# Mutating a minibinder against a TFIIS N-terminal domain-containing protein

The target was a TFIIS N-terminal domain-containing protein from Pentapetalae.

Target sequence: MGYEDNPCVSGDEPRSPGDAPQAEKGEEDSEMKDLFKIGKKRKRNERSPAEITLLVENVMAVLEVTAEEDTDLNRQEKPAINKLKKLPLLTEVLSKKQLQLEFLDHGVLKLLKNWLEPLPDGSLPNINIRTEILRILNEFPIDLEQYDRREQLKKSGLGKVIMFLSKSHEENRLNRKLAKELVDKWG

Starting binder sequence: EDAFRRALRALQRARNADEFLEVFDEIKGWSPEALRRFAYRAANKPIPLELVELFEEFLEKILRRAEQ

Modelled complex:
Amino acid sequence: MGYEDNPCVSGDEPRSPGDAPQAEKGEEDSEMKDLFKIGKKRKRNERSPAEITLLVENVMAVLEVTAEEDTDLNRQEKPAINKLKKLPLLTEVLSKKQLQLEFLDHGVLKLLKNWLEPLPDGSLPNINIRTEILRILNEFPIDLEQYDRREQLKKSGLGKVIMFLSKSHEENRLNRKLAKELVDKWG
Amino acid sequence: EDAFRRALRALQRARNADEFLEVFDEIKGWSPEALRRFAYRAANKPIPLELVELFEEFLEKILRRAEQ
């Protein structure tokens, strides 16, 4: 797991007022960008396994909180756009081949299910979120010949959400097609 | 209801601050509940990703108006 005292935090934390959750989210974005730059500083050499694990752990935590925040906002009938704001981070990190296995090992399939599933009011997440995640999943290297990966996919609940989207009248034609391709592939 | 849908479509077409302001001007006279419901429903509209910060500011403006 890594160093707890420094879980990807830059050490620059001017916003530690117990009453400012919004400021924490802004600093998490900066911390994520700093971690991304740290990995790039080793351009001539590949990232070490410890650096990859630390990066993935921190990104997963940010993206998990993001989904929880939107769920809570939707429950309150408030606009929920935090996933939309963080979507570029999600697409950037999941496009990195060297990180993809580590993300799988850290439960990214369950994260993607949480991002993609209907909100508490029954509405679908923003169309940009659905489209980008469906595209990512169609390219993601899940080796279904491995029992552990098949069980991971099954236990994540992602397949049920994808099946639902493939048949939903509220989904657009492109996304239904992308979801159907996944259902067939994972089938 | 028709005005509500027309405003949502206008929002989906908005591409800059002036166009978001035009949508706000059309809806600013609505009841607080209608404004809150509009902001809630607007969050799921397909907005270009480069406009998300401006869109967030727009949603905040609607919610502030609903408090008046």

All structures and binding effects described here were computed, not measured.

## Y40D, N44W and F55M

In the starting binder, the first incumbent, Y40 on helix 3 packed against target E77 and hydrogen-bonded to target D121. Binder N44 grazed target residues S123 to I127, and F55 on helix 4 grazed target I81.

Predicted binding after these mutations was far worse than the incumbent's, and the mutant could not be placed reliably on the target. Aspartate at 40 removed a ring and would bring negative charge toward two acidic residues, a plausible cause, though any of the mutations could have contributed.

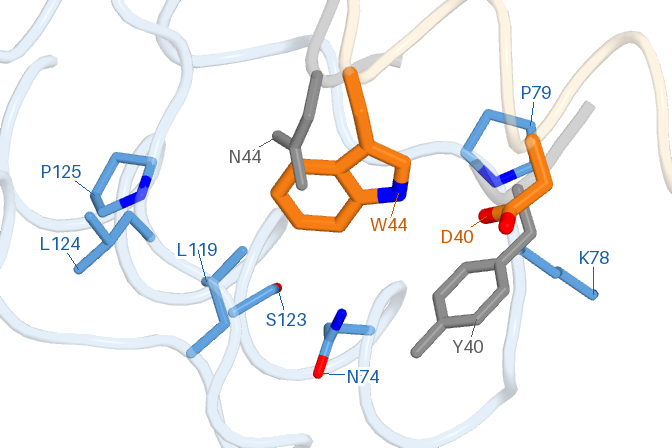
Binder N44W and Y40D near target N74, K78, P79, L119 and S123 to P125, with old side chains gray, new ones orange and target residues blue. These views use one predicted model apiece and draw its polar contacts as dashes; the text follows the consensus of the predictions, so the two can differ.

## A34D

Binder A34, on helix 3, had no lasting contact with the target.

The mutant and the incumbent were predicted to bind about equally, so the incumbent stayed. D34 made no steady contact either, which probably explains why its charge was tolerated.

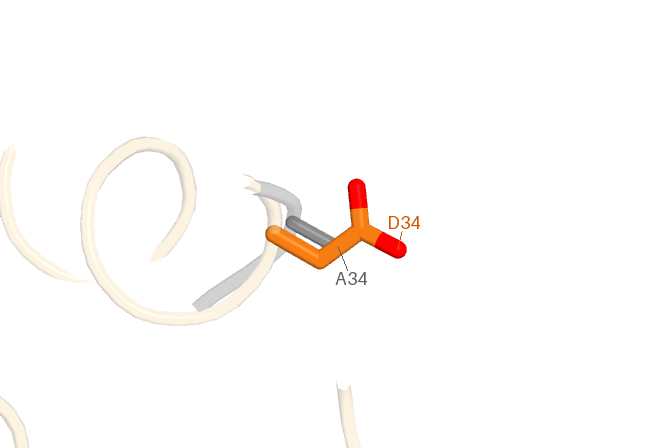
Binder A34D, with no target residue close enough to draw.

## L49W, V52W and E56K

These positions lay along binder helix 4. L49 packed against target L84, L87 and N128, and V52 against L84 and K85. E56 lay against target I81 and K85, forming a salt bridge with the lysine.

The mutant was predicted to hold the target far more loosely than the incumbent, and had no dependable pose. Two tryptophans may have overfilled space suited to smaller side chains, while K56 would replace attraction to target K85 with repulsion. These effects could not be separated.

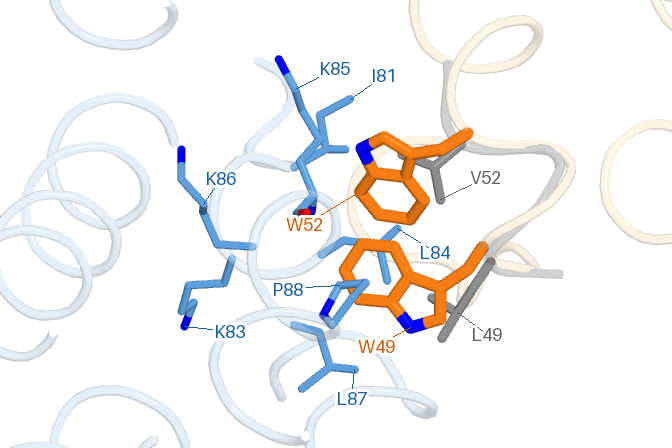
Binder L49W and V52W, laid onto the earlier design's pose, beside target I81 and K83 to P88.

## E60R

Binder E60, one helical turn beyond E56, did not steadily touch the target.

Relative to the incumbent, E60R left the predicted interaction about unchanged, and it was not kept. R60 put a positive charge near target K85, but a flexible side chain at the edge of an interface can probably accommodate such repulsion.

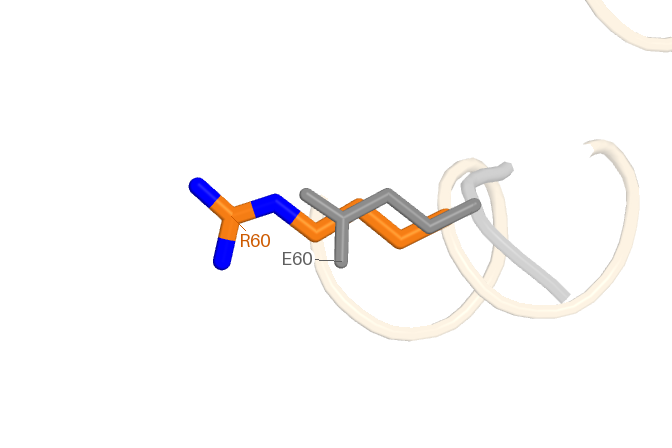
Binder E60R, with no target residue near enough to be shown.

## Y40N, I47L and L49F

Binder Y40 contacted target E77 and D121, and L49 contacted L84, L87 and N128. Between them, in the binder's loop, I47 formed a backbone hydrogen bond to target N128.

Computed binding fell far below the incumbent's, with no trustworthy pose. Leucine could in principle preserve a backbone bond, so suspicion fell more on the lost ring at 40 or the added bulk at 49. Neither was tested alone here.

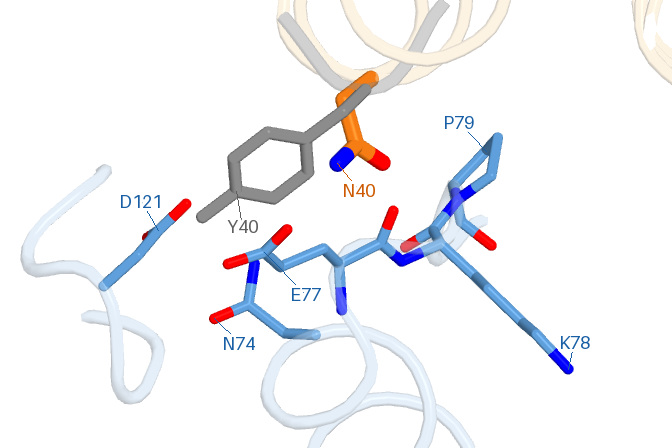
Binder Y40N beside target N74, E77, K78, P79 and D121.

## Y40N, V52I and L59M

Here Y40, the binder's partner for target E77 and D121, changed along with two helix 4 residues. V52 had packed against target L84 and K85, and L59 against I81.

Of the two designs, the mutant was predicted to bind far more weakly, and its placement was uncertain. V52I and L59M preserved hydrophobic character, making Y40N the likeliest culprit, though unproven. Asparagine can hydrogen-bond but lacks tyrosine's reach and flat packing surface.

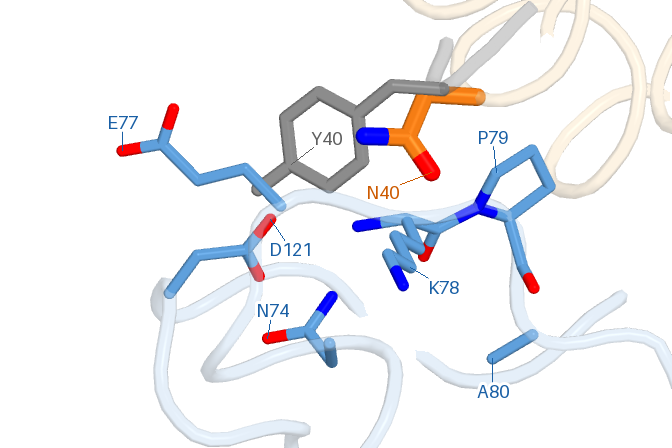
Binder Y40N with target N74, E77 to A80 and D121.

## K45N, L49E and L59F

The backbone of binder K45 hydrogen-bonded to target N126. Binder L49 rested on target L84, L87 and N128, and L59 on I81.

The mutant's modelled grip was far looser than the incumbent's, and no reliable pose emerged. Glutamate at 49 would press a charge against two target leucines, which is usually costly. Crowding by F59 or a loop altered by N45 might also have mattered.

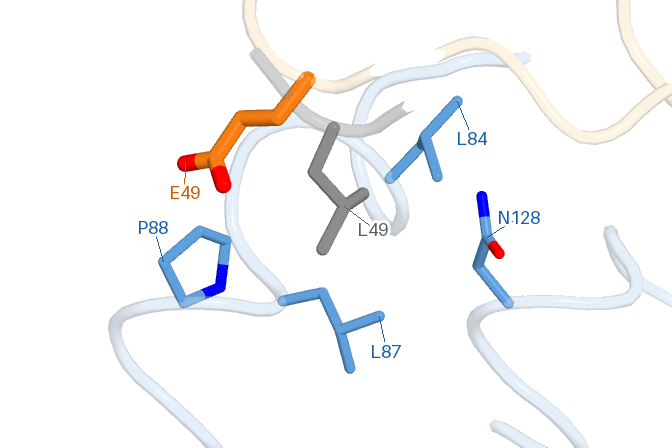
Binder L49E, laid onto the earlier design's pose, near target L84, L87, P88 and N128.

## A3P, I62L and L63E

Binder A3 on helix 1 and I62 on helix 4 made no steady target contact, whereas L63 packed against target P79.

Together these mutations strengthened the predicted interaction, and the mutant became the incumbent, carrying all three forward. None of the new residues touched the target consistently, so the contacts did not explain the gain. The packing of L63 was evidently dispensable in this combination.

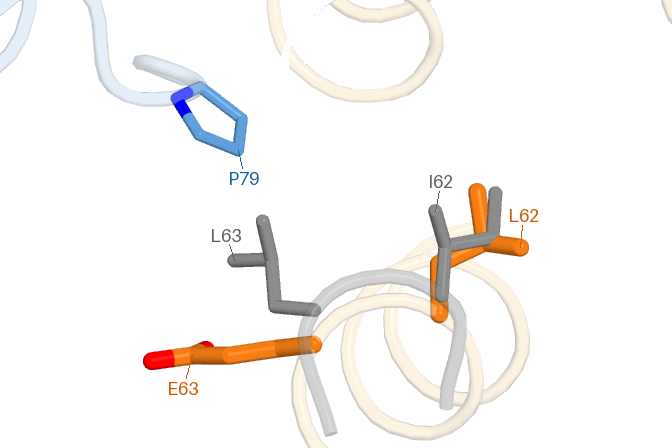
Binder L63E and I62L, shown with target P79.

## Y40H, L49Y and E56Q

In the new incumbent, Y40 packed against target E77 and K78 and hydrogen-bonded to D121. Binder L49 touched target L87 and N128, while E56 lay against I81 and formed its salt bridge with K85.

Predicted binding was far worse than the incumbent's, and the mutant had no well-defined position. Each mutation retained something, whether a ring, some hydrophobicity or a shape. However, histidine is shorter than tyrosine, tyrosine is bulkier than leucine, and glutamine is uncharged. Any of these differences could have been responsible.

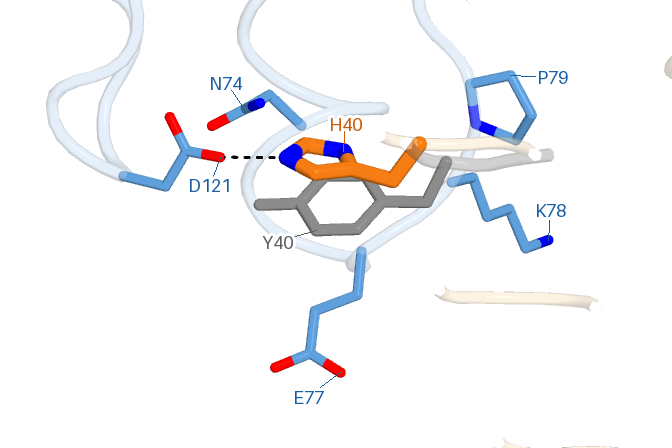
Binder Y40H near target N74, E77, K78, P79 and D121.

## A42S

Binder A42, on helix 3, had no persistent target contact.

The mutant was predicted to bind more tightly than the incumbent and replaced it. S42 made no steady contact itself, but binder A39 now packed against target P79, and F55 against I81. The serine may have subtly changed how helices 3 and 4 sat, an indirect effect that remained conjecture.

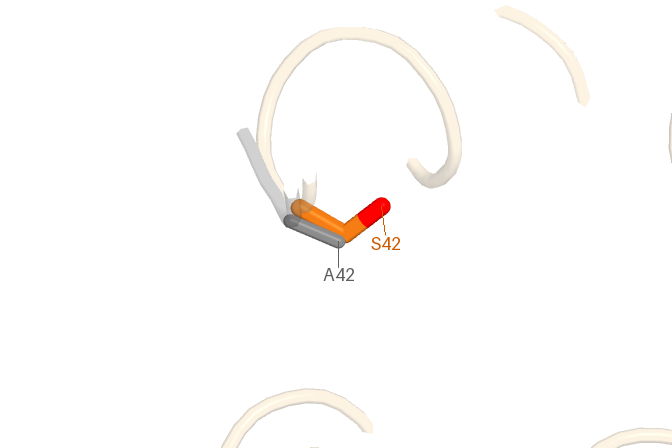
Binder A42S, with no target residue within drawing range.

## E56W

Binder E56 packed against target I81 and K85 and paired its charge with the lysine.

After E56W, the binder was expected to hold on far more loosely than the incumbent, and could not be positioned with confidence. This single mutation isolated the importance of position 56. The earlier lysine and glutamine also lacked negative charge, suggesting that the salt bridge mattered, although tryptophan's bulk could have added to the damage.

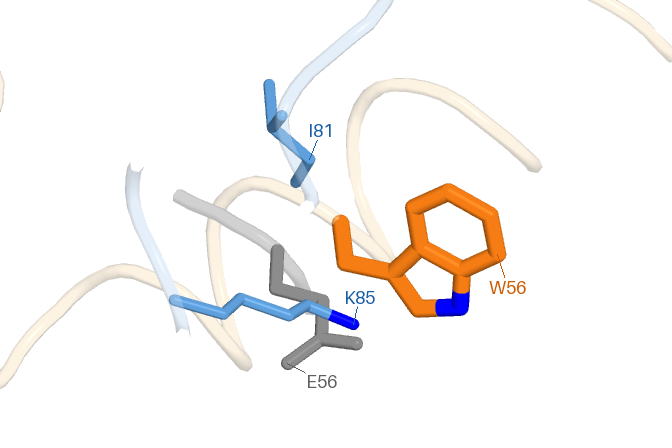
Binder E56W beside target I81 and K85.

## Y40E

Binder Y40 lay against target E77 and K78 and hydrogen-bonded to D121.

Relative to the incumbent, Y40E made the predicted interaction far weaker, leaving no dependable pose. A change at 40 was therefore sufficient by itself. Repulsion from target E77 and D121 was plausible, but mutants carrying neutral asparagine or histidine had also fared badly. Loss of tyrosine's combined packing and hydroxyl reach fitted them all.

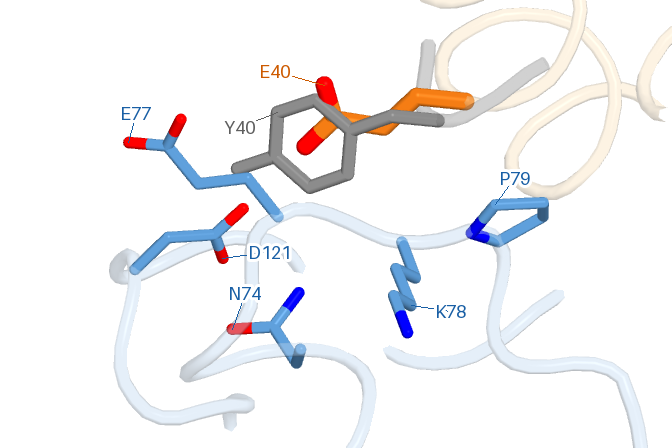
Binder Y40E among target N74, E77, K78, P79 and D121.

## Y40W, I47D and E56P

These mutations replaced binder Y40, which contacted target E77, K78 and D121; I47, whose backbone bonded to N128; and E56, which contacted I81 and K85.

Modelled binding was far poorer than the incumbent's, with no reliable placement. Proline would remove the salt bridge and probably distort helix 4, while aspartate would make a hydrophobic loop position charged. The mutant therefore said little about tryptophan at 40, which offered a ring but no hydroxyl.

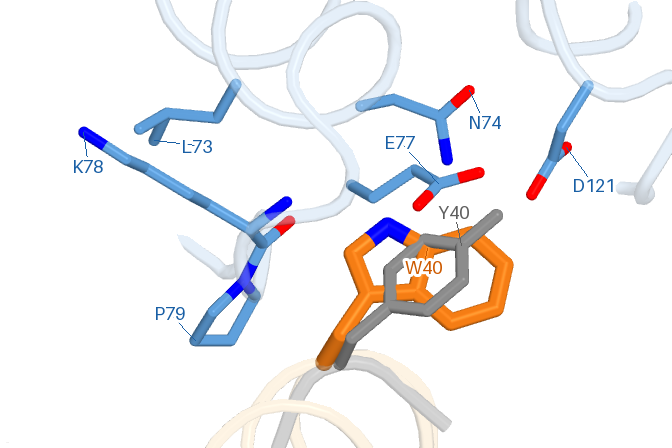
Binder Y40W, laid onto the earlier design's pose, with target L73, N74, E77, K78, P79 and D121.

## L8M and N44F

Binder L8, on helix 1, had no steady target contact. N44, at the end of helix 3, only brushed target S123, L124 and N126.

The mutant was predicted to bind more tightly and became the incumbent. F44 packed against target L119 and S123, while M8 made no lasting contact. Binder Y40 gained a hydrogen bond to target N74 and P46 packed against I127, though L49 lost its packing on N128.

The ring at 44 probably helped by covering the hydrophobic L119, but it was never separated from L8M. Tryptophan at 44 had appeared only alongside Y40D and F55M, so that earlier loss did not rule out aromatics here.

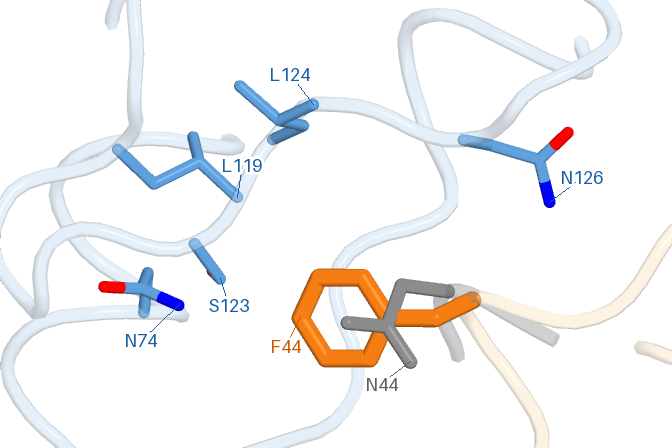
Binder N44F with target N74, L119, S123, L124 and N126.

## Q12A and L59I

Binder Q12, on helix 1, made no regular target contact, while L59 now packed against both target P79 and I81.

The mutant's predicted hold was looser than the incumbent's, and it was dropped. I59 retained target P79 but lost I81, and binder E63 gained packing on P79 as A39 lost it. A12 made no steady contact. Isoleucine branches closer to the backbone than leucine, which may have put I81 out of reach.

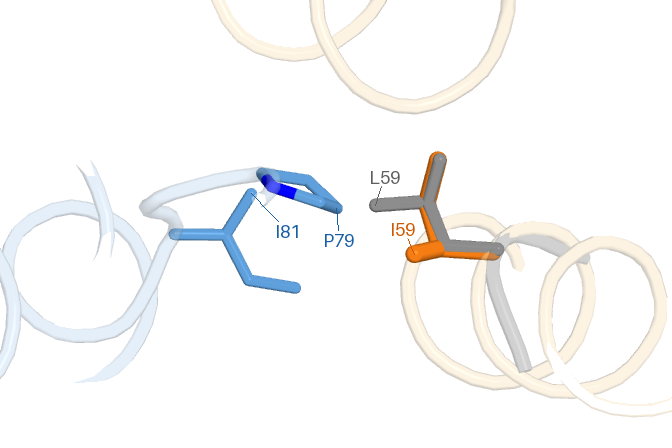
Binder L59I beside target P79 and I81.

## E22R, E26A and K61R

Binder E22 and E26 on helix 2, and K61 on helix 4, all lacked steady target contacts.

These mutations made the predicted interaction neither clearly stronger nor weaker, so the incumbent stayed. The new residues also lacked steady contacts, although the pose shifted and binder A39 lost its packing on target P79. Both that contact and the charge at these outlying positions seemed to matter little.

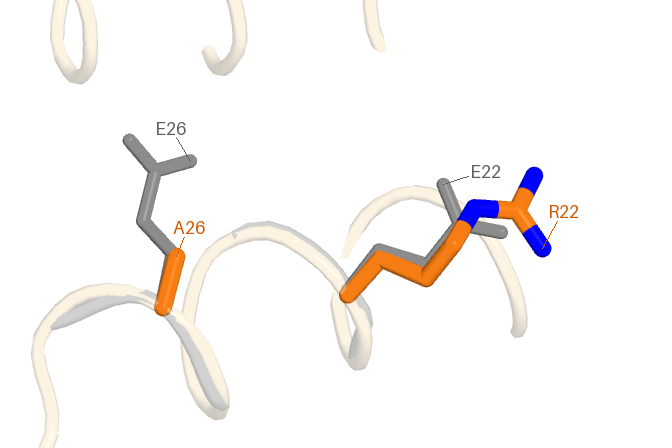
Binder E22R and E26A, with the old binder laid onto the new pose and no target residue close enough to draw.

## I27V, I47V and L59I

Binder I27, on helix 2, did not steadily touch the target. I47 packed against target L84 and bonded through its backbone to N128, while L59 spanned P79 and I81.

Predicted binding was worse than the incumbent's. V47 preserved both contacts and V27 made none, but I59 again lost target I81, and binder E63 again gained P79. Binder A39, L49 and F55 lost their packing on target P79, L87 and I81, respectively. The repeated pattern implicated L59I, although it was never tested alone.

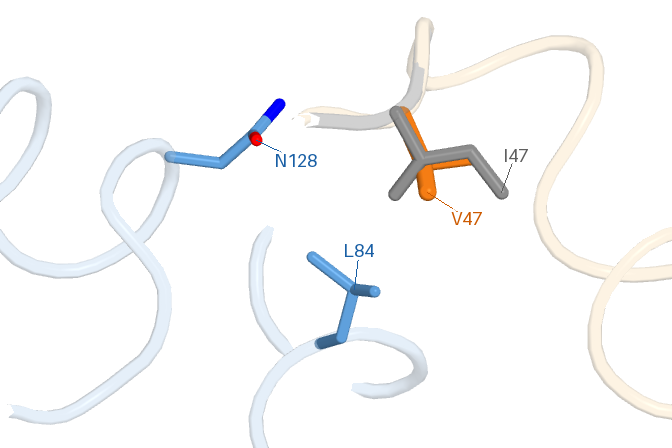
Binder I47V with target L84 and N128.

## The final design

The best design carried A3P, L8M, A42S, N44F, I62L and L63E. It had a confidently modelled interface and was predicted to bind far better than the starting binder.

Final binder sequence: EDPFRRAMRALQRARNADEFLEVFDEIKGWSPEALRRFAYRSAFKPIPLELVELFEEFLEKLERRAEQ

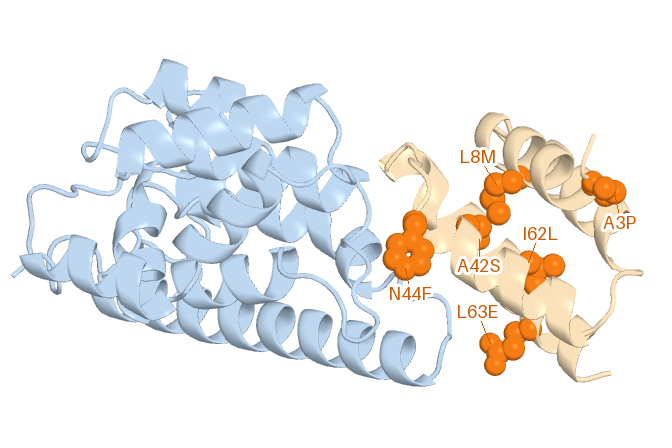
The final complex, with the target pale blue, the binder pale orange and side chains that differ from the start as orange spheres.

## What the target wants from a binder

The predictions most clearly favored keeping binder Y40 and E56, each sensitive to a single mutation. Tyrosine at 40 packed against target E77 and K78 while hydrogen-bonding to N74 and D121. Glutamate at 56 lay against target I81 and paired with K85.

Around them, the models favored closely fitted hydrophobic side chains. On helix 4, binder L49 met target L87, V52 met L84 and K85, F55 met I81, and L59 bridged P79 and I81. On helix 3, small A39 and A43 lay against target P79, and F44 covered L119 and S123. Backbone hydrogen bonds joined binder A43 and K45 to target N126, and I47 to N128, while P46 and I47 packed against target I127 and L84.

The predictions argued against replacing Y40 or removing the negative charge at 56. Less certainly, because these mutations only came in combinations, they disfavored aromatic or charged residues at 49, tryptophan at 52 and isoleucine at 59.